# A nanobody against a PilZ domain, one step at a time

A tryptophan sits among valines on one strand of the target, a PilZ domain-containing protein from an unclassified member of Candidatus Omnitrophota. The binder facing it is a nanobody of 114 residues. All structures and binding effects described here are inferred by computation, not observed in experiments.

Target sequence: MWAGIDRRKFPRVNYKCLIYIKTKDSAKTISTDTENIGVGGICVILDEDLGLFRGVNVELSVGEGENSSIKCSGTVVWVVKKRPVRERTAMRYDTGIEFVDIAPEGKEIISEIVENQLKQTDL

Starting nanobody: QVQLVETGGGLVQPGGSLRLSCTASGFLENALSVTWYRQAPGKQRELVAVILIKINITNYTDSVRGRFTISRDNTKNMVYLQMNSLKPEDTAVYYCNVFGGGSWGQGTQVTVSS

Predicted starting complex, target first:
């Protein structure tokens, strides 16, 4: 356990949930799973570079059922190239998306997910 | 809890320089990134610069590239934005944010008078 940092300010967990990402100037929708999730943003690994600082719309399918969907705008705040998992496979891009205006209801849902996961992972 | 406080804003002439500070009450070494945003009156908040804390990689929006430098001082839990060659269009309230933090500070006003 680390002291001096309240994890509630920077809480992130490894959590797979379905996410839809759409850039604002494209009809293309990317569907993938998150690598981790936090109240202020998500990390994903993509097979394309979305573009640093580019605006996106995201939809997260979190929790149970179809009515546990969170929609918000986001900004790509990093794109880091990763080595391919296997030789000659496509490049992978570790991508951080920061939420711009996530609604309070969405923040609460994510906070509950993070709290529950932290209790489980620290055991 | 981590609290972020922006300081260092002020009034400056075109071509001048300012250094903004983002002070954290916790350890930044656990953060993935720190981002500077700015918001001009009547406009949406826009991203200015980002630093990836663990690997010390920086990036900038095109309008400030070559003029602004984001950096950190882990000994003081501080992230800086050095702003050189300031222009009137840089006038805005500047905010720092930690990735995943979920809240915004009060910001610091930068005014570049023509």
């Amino acid at each position: 356990m680390w002291a001096g940092i309240d994890r509630r300010k920077f809480p992130r967990v490894n959590y797979k949930c379905l996410i839809y990402i759409k850039t604002k100037d494209s009809a293309k929708t990317i569907s993938t799973d998150t690598e981790n999730i936090g109240v202020g943003g998500i990390c994903v690994i993509l097979d394309e570079d979305l573009g640093l600082f580019r605006g996106v719309n995201v939809e997260l399918s979190v929790g149970e059922g179809e009515n546990s969907s969170i929609k918000c705008s986001g900004t790509v705040v990093w794109v880091v190239k990763k080595r391919p998992v296997r030789e000659r496979t496509a490049m992978r891009y570790d991508t951080g998306i920061e939420f711009v205006d996530i609604a309070p209801e969405g923040k609460e849902i994510i906070s509950e997910i993070v709290e529950n996961q932290l209790k489980q992972t620290d055991l | 809890q981590v609290q972020l406080v922006e300081t260092g804003g002020g009034l400056v002439q075109p071509g001048g320089s300012l250094r903004l500070s983002c002070t954290a009450s916790g350890f930044l070494e656990n953060a993935l990134s720190v981002t500077w945003y700015r918001q001009a009156p009547g406009k949406q908040r826009e991203l200015v610069a980002v630093i990836l804390i663990k690997i010390n990689i920086t990036n900038y929006t095109d309008s400030v590239r070559g003029r602004f430098t984001i950096s950190r001082d882990n000994t003081k839990n501080m992230v800086y934005l050095q702003m050189n060659s300031l222009k009137p269009e840089d006038t805005a309230v500047y905010y720092c944010n930690v990735f995943g933090g979920g809240s915004w500070g009060q910001g610091t006003q930068v005014t570049v008078s023509s």

Residues are numbered sequentially along each chain, not by an antibody scheme. The tryptophan is target Trp78, and the surrounding site includes Phe10, Arg12, Phe53, Val77 and Glu98. Each step mutates the parent sequence, meaning the best design so far, and is compared with it.

## CDR1 and CDR3 at the site

Is complex formation predicted to be favoured or disfavoured by mutating binder Ser33 to Thr and Gly100 to Asn?

Disfavoured. In the parent sequence, Ser33 of CDR1 grazes target Val77 and Trp78, while Gly100 of CDR3 lies lightly against the target around Arg12 and Gly40. The variant cannot be placed reliably on the target. Both mutations add bulk, so crowding is plausible, but neither can be singled out.

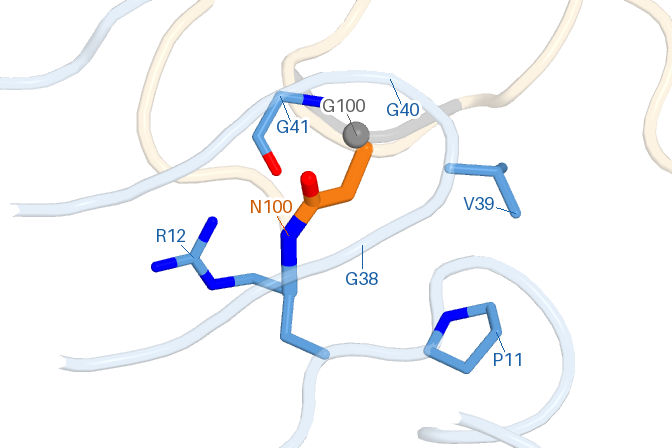
Binder Gly100 to Asn, with the old residue in gray, the new in orange, and target residues including Arg12, Val39 and Gly40 in blue. Dashes in these pictures mark polar contacts in a single prediction; only those that persist from model to model count as bonds in the text.

True or false: a binder with Gly102 to Ser and Ser103 to Tyr is expected to outperform the parent sequence?

False, it is expected to underperform. Gly102 makes a backbone hydrogen bond to target Lys107, whereas Ser103 has no lasting contact. No dependable pose emerges for the variant. CDR3 may need the backbone freedom of glycine, though the bulky tyrosine could also be responsible.

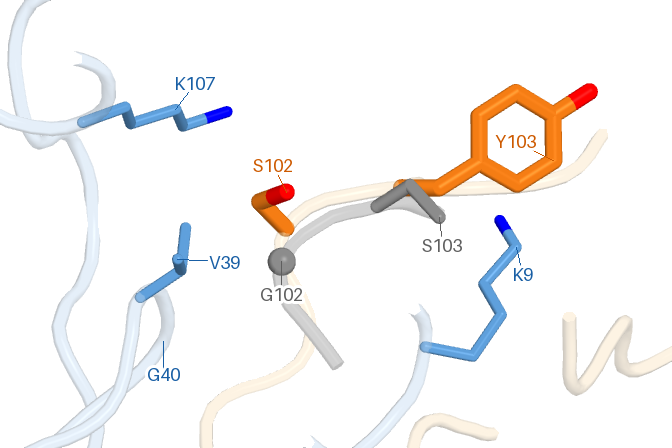
Binder Gly102 to Ser and Ser103 to Tyr, overlaid on the earlier pose near target Lys9, Val39, Gly40 and Lys107.

Is predicted binding lost with binder Ser33 to Ala?

No, the model shows a large gain, and this variant becomes the parent sequence. Where serine only brushes the strand, alanine rests against target Trp78. Binder Thr35 now meets target Val77 and hydrogen-bonds to Glu98, and binder Phe27 reaches target Lys9. Removing a polar hydroxyl from beside a hydrophobic patch probably lets CDR1 settle closer.

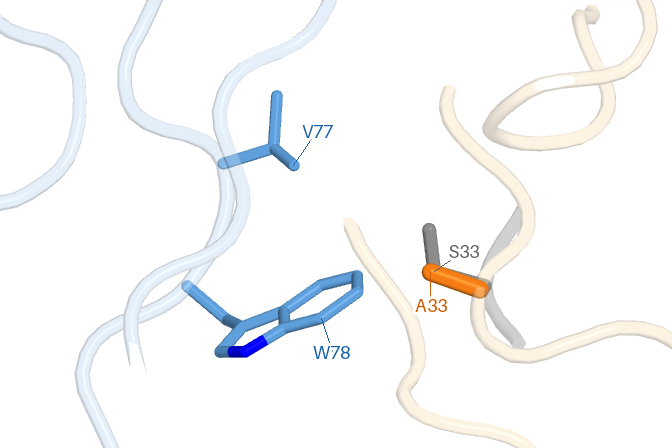
Binder Ser33 to Ala beside target Val77 and Trp78.

What does mutating binder Glu29 to Ser and Lys54 to Phe do to computed binding?

Nothing notable, so the parent sequence stays. Neither original residue holds a steady contact, and Ser29 makes none either. Phe54 in CDR2 does reach target Met1 and Trp78, which shows that an added hydrophobic contact need not bring a better prediction.

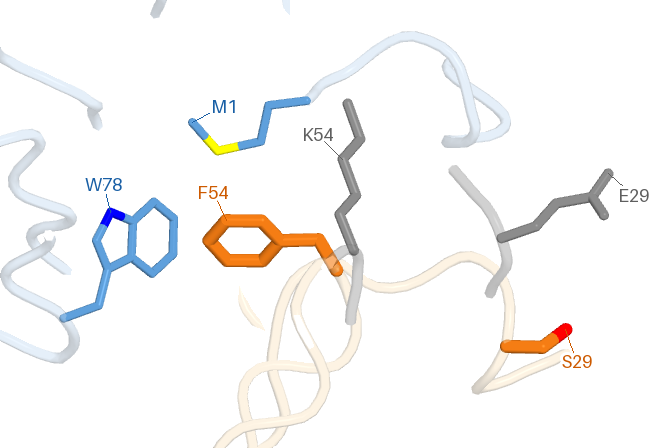
Binder Lys54 to Phe and Glu29 to Ser, with target Met1 and Trp78.

Going by the prediction, would I regret ordering a binder with Phe27 to Val and Ala31 to Leu?

Probably, as modelled binding gets worse. Phe27 lies against target Lys9 and Ala31 against target Phe10, and neither replacement keeps its contact. The nanobody shifts, bringing its Ile57 to target Val80 and its Asn59 into a hydrogen bond with the backbone of target Val79. Meanwhile, binder Thr35 leaves target Val77 and Glu98, and binder Tyr37 no longer packs against that glutamate. The new contacts apparently do not repay the losses.

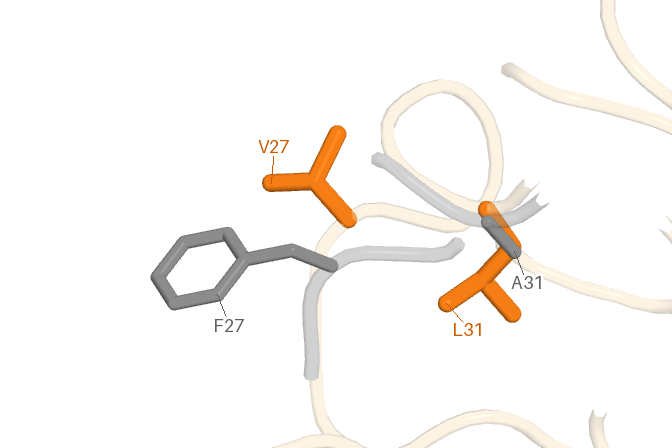
Binder Phe27 to Val and Ala31 to Leu, with the old binder overlaid on the new pose.

## The strands bearing target Trp78 and Glu98

Does the model favour or disfavour complex formation after binder Ala33 to Leu and Gly100 to Ser?

It disfavours it strongly. Leu33 touches target Val77 as well as the Trp78 that alanine meets, and Ser100 leans on target Phe10 in place of glycine's glancing contacts. These contacts alone do not explain the drop. Leucine may be too large to let CDR1 sit close, but its effect is not separated from that of the serine.

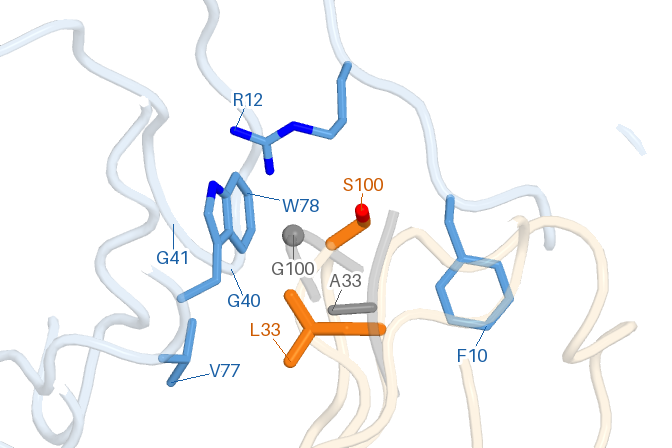
Binder Gly100 to Ser and Ala33 to Leu, with target Phe10, Arg12, Val77 and Trp78.

True or false: the binder Phe99 to Asn variant is predicted to bind better than the parent sequence?

False, it is predicted to do far worse. The Phe99 ring in CDR3 nestles among target Arg12, Gly41, Cys43, Val77, Trp78 and the stretch from Gly96 to Glu98. With asparagine, the model finds no convincing arrangement. The target's glycines probably leave a hollow that a broad, nonpolar ring fills and a short amide cannot.

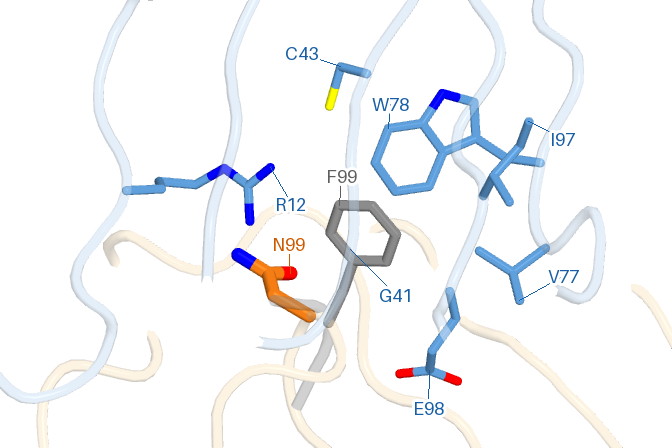
Binder Phe99 to Asn, overlaid on the earlier pose among target Arg12, Cys43, Val77, Trp78 and Glu98.

Is modelled binding lost with binder Asn59 to Ile and Gly102 to Ser?

Yes, it declines sharply. Asn59 in CDR2 sits against target Leu52 and Phe53, and Gly102 skims target Val39, Gly40 and Lys107. The variant's placement is uncertain. Gly102 to Ser has now appeared in two losing pairs, which casts suspicion on it without clearing the isoleucine.

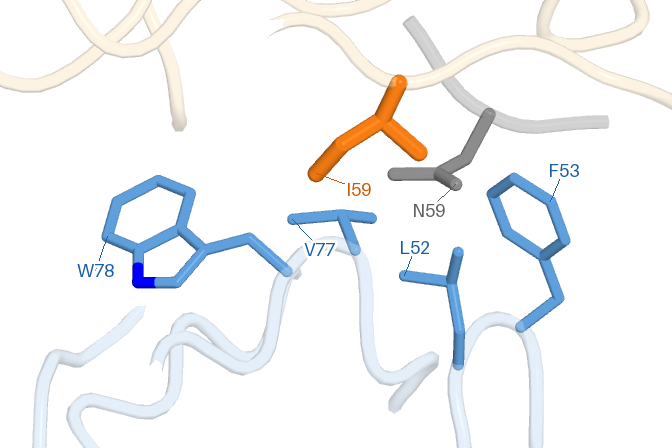
Binder Asn59 to Ile near target Leu52, Phe53, Val77 and Trp78.

What do binder Ala33 to Pro and Leu52 to Tyr do to predicted binding?

They weaken it greatly. Both original side chains press on target Trp78, and the variant has no trustworthy pose. Proline constrains the backbone and removes its amide hydrogen, while tyrosine needs more room than leucine. Either could spoil the fit around the tryptophan.

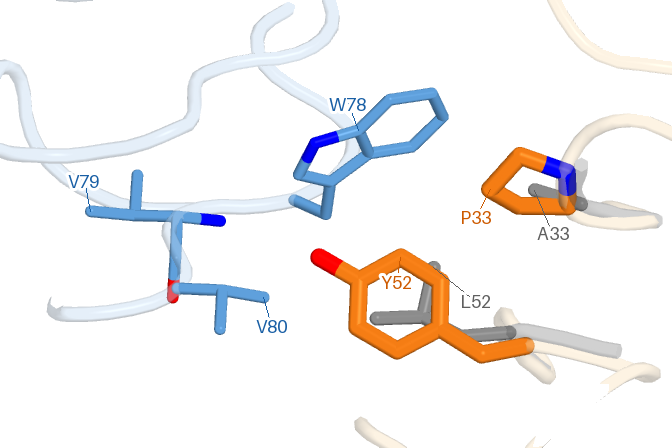
Binder Leu52 to Tyr and Ala33 to Pro, overlaid on the earlier pose beside target Trp78, Val79 and Val80.

Is a binder with Thr35 to Lys and Ile55 to Leu something I'd regret ordering?

Probably, since computed binding gets much worse. Thr35 touches target Val77 and hydrogen-bonds to Glu98, while binder Ile55 has no steady partner on the target. The variant cannot be positioned with confidence. Lysine complements glutamate in charge, but it may be too long for the space threonine occupies, and a contribution from Leu55 cannot be excluded.

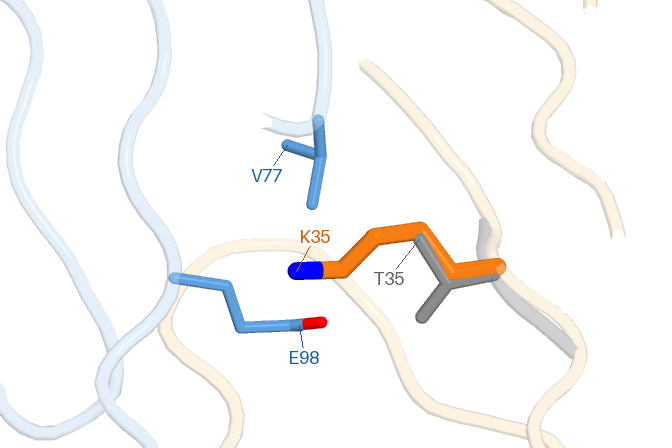
Binder Thr35 to Lys, overlaid on the earlier pose beside target Val77 and Glu98.

Is complex formation expected to be favoured or disfavoured by binder Asn97 to Thr?

Disfavoured. Asn97 lies against target Glu98 and hydrogen-bonds to it, whereas threonine keeps no stable contact, perhaps because its polar group has less reach. The nanobody shifts, and its Ala31 and Thr35 lose their hold on the target. New contacts from binder Val50, Ile57 and Asn59 to the target strand from Trp78 to Val80 do not appear to compensate.

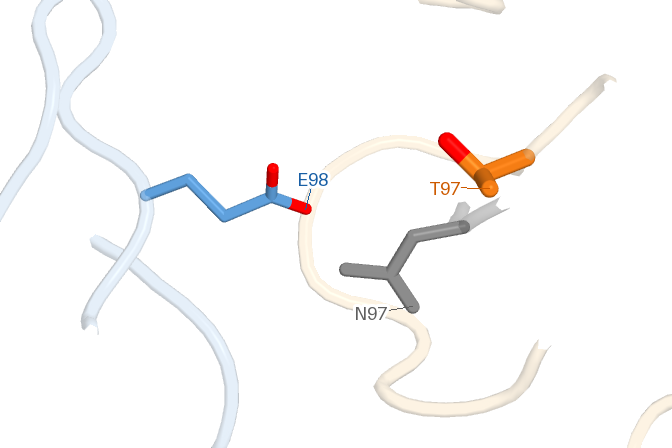
Binder Asn97 to Thr beside target Glu98.

## The rim around target Lys9 and Phe10

True or false: binder Gly26 to Pro would outperform the parent sequence in modelled binding?

False, the two tie, and glycine is retained. Gly26 has no regular contact with the target, while the proline ring meets target Lys9. A touch on a flexible lysine at the edge of the site is probably worth little.

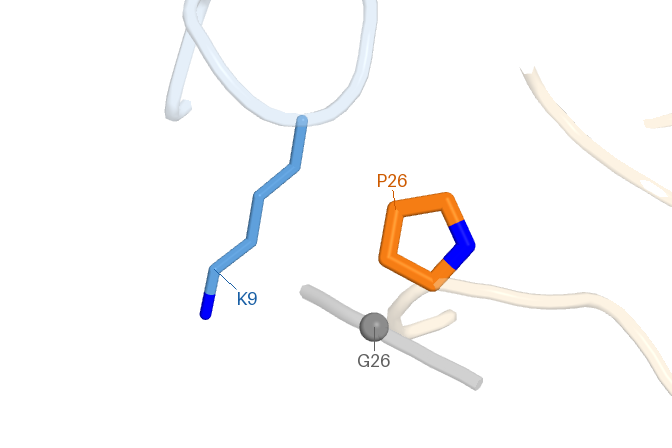
Binder Gly26 to Pro beside target Lys9.

Is computed binding lost with binder Leu28 to Met?

No, it is preserved, and the parent sequence stays. Neither side chain engages the target consistently, so exchanging one hydrophobic residue for another of similar size presumably leaves the interface much as it is.

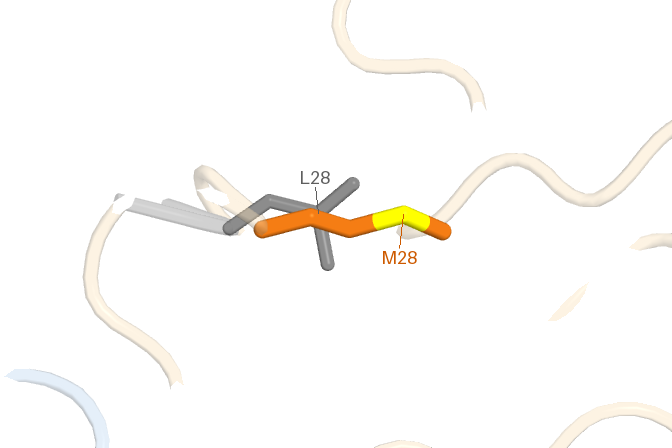
Binder Leu28 to Met, with the old binder overlaid on the new pose.

What does binder Gly100 to Glu do to expected binding?

Nothing notable, and the mutation is not kept. Glutamate replaces glycine's faint contacts with packing against target Phe10 and Arg12, though no salt bridge appears. Binder Phe99 gains a backbone hydrogen bond to target Glu98, while binder Ala31 loses target Phe10, so gains and losses may cancel. Position 100 can evidently take a larger residue, which points tentatively to position 33 in the earlier pairs that change both.

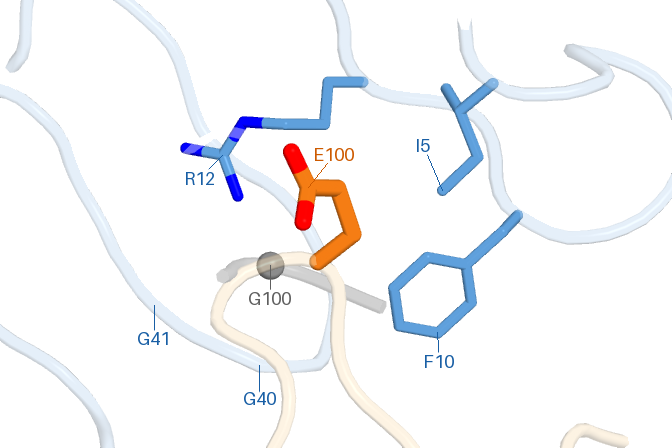
Binder Gly100 to Glu near target Ile5, Phe10, Arg12 and Gly40.

## Across the site, from target Leu52 to Arg12

Would I regret ordering a binder with Asn59 to Met and Gly101 to Asn?

No, predicted binding improves, and this variant becomes the parent sequence. Met59 keeps the contact with target Leu52 and exchanges Phe53 for Trp78, a nonpolar setting that should suit its flexible side chain. Asn101 only grazes target Glu98, much as glycine grazes target Val39. Binder Val50 gains target Val77, and the backbone of binder Gly100 hydrogen-bonds to target Glu98.

Neither mutation can take sole credit. The gain comes even though binder Phe27 and Thr35 lose their target contacts, so those contacts appear replaceable.

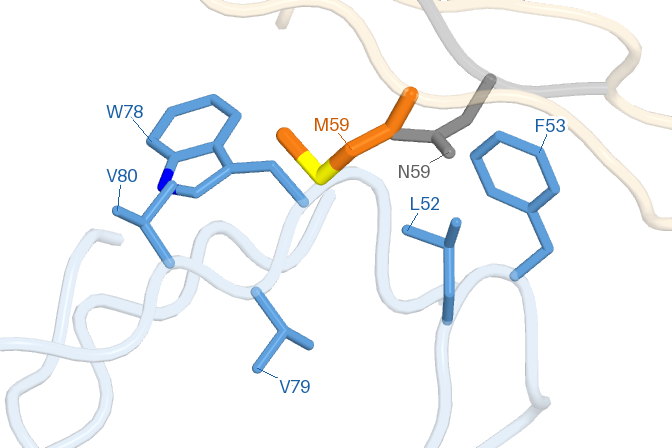
Binder Asn59 to Met near target Leu52, Phe53 and Trp78.

Is the modelled complex favoured or disfavoured by binder Glu29 to Ser and Asn30 to Asp?

Neither, so the parent sequence is unchanged. Position 29 has no persistent contact in either form, and position 30 merely trades a light touch on target Phe10 for one on Ile5. Moving a negative charge along this loosely engaged part of CDR1 seems to matter little.

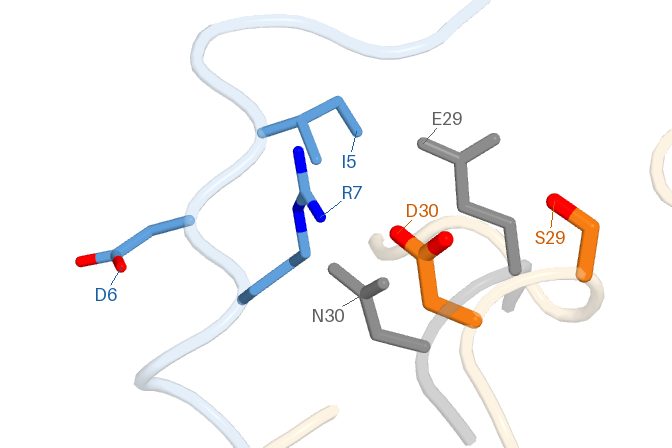
Binder Asn30 to Asp and Glu29 to Ser, with target Ile5, Asp6 and Arg7.

True or false: a binder with Ala31 to Val and Phe99 to Arg is predicted to outperform the parent sequence?

False, it is predicted to fall far behind. Ala31 rests on target Phe10, and binder Phe99 occupies the space between target Arg12, Val77, Trp78 and Glu98. No reliable pose is found for the variant. Arginine would put a positive charge into a largely nonpolar hollow beside target Arg12. That reading agrees with the loss predicted for Phe99 to Asn, although Val31 may contribute.

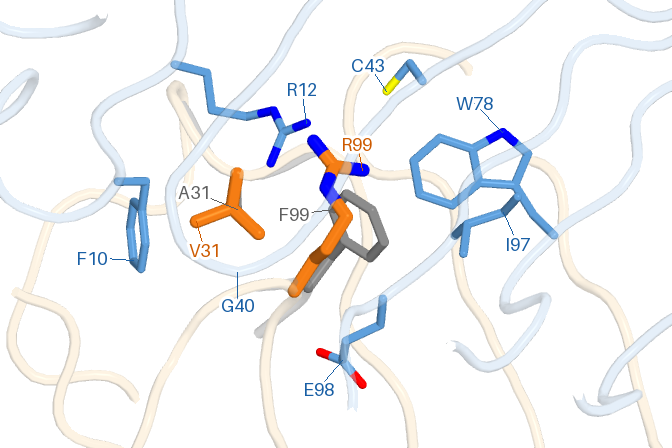
Binder Phe99 to Arg and Ala31 to Val, overlaid on the earlier pose near target Phe10, Arg12, Trp78 and Glu98.

## The whole interface

The best design carries Ser33 to Ala, Asn59 to Met and Gly101 to Asn. It is predicted to bind far better than the starting nanobody, and its interface is modelled with moderate confidence.

Final nanobody: QVQLVETGGGLVQPGGSLRLSCTASGFLENALAVTWYRQAPGKQRELVAVILIKINITMYTDSVRGRFTISRDNTKNMVYLQMNSLKPEDTAVYYCNVFGNGSWGQGTQVTVSS

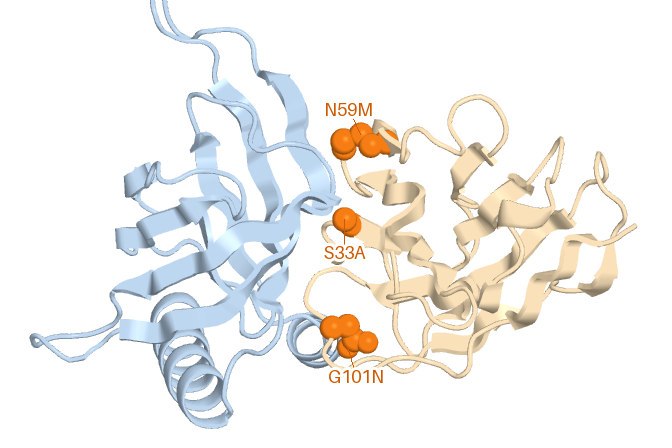
The final complex, with the target in pale blue, the binder in pale orange and the side chains that differ from the start as orange spheres.

The predictions favour a close hydrophobic fit around target Val77 and Trp78. On the binder, that means an aromatic Phe99 for the hollow beside target Arg12, and a small, nonpolar Ala33 alongside Leu52 at the tryptophan. A flexible Met59 spanning target Leu52 and Trp78 is favoured in combination with binder Asn101. Around this core, binder Leu47, Val50 and Thr61 cover target Phe53, while binder Val2, Ala31 and Val98 cover target Phe10.

The favoured designs also give target Glu98 hydrogen-bond partners. These can vary, and in the final design they are binder Tyr37 and the Gly100 backbone.

The predictions argue against polar or charged replacements for binder Phe99, and against threonine at position 97. On the weaker evidence of paired mutations, they also discourage residues larger than alanine at 33, lysine at 35, serine at 102, and Val27 together with Leu31. The mutations tried at binder positions 26, 28, 29, 30 and 54 offer no notable predicted gain.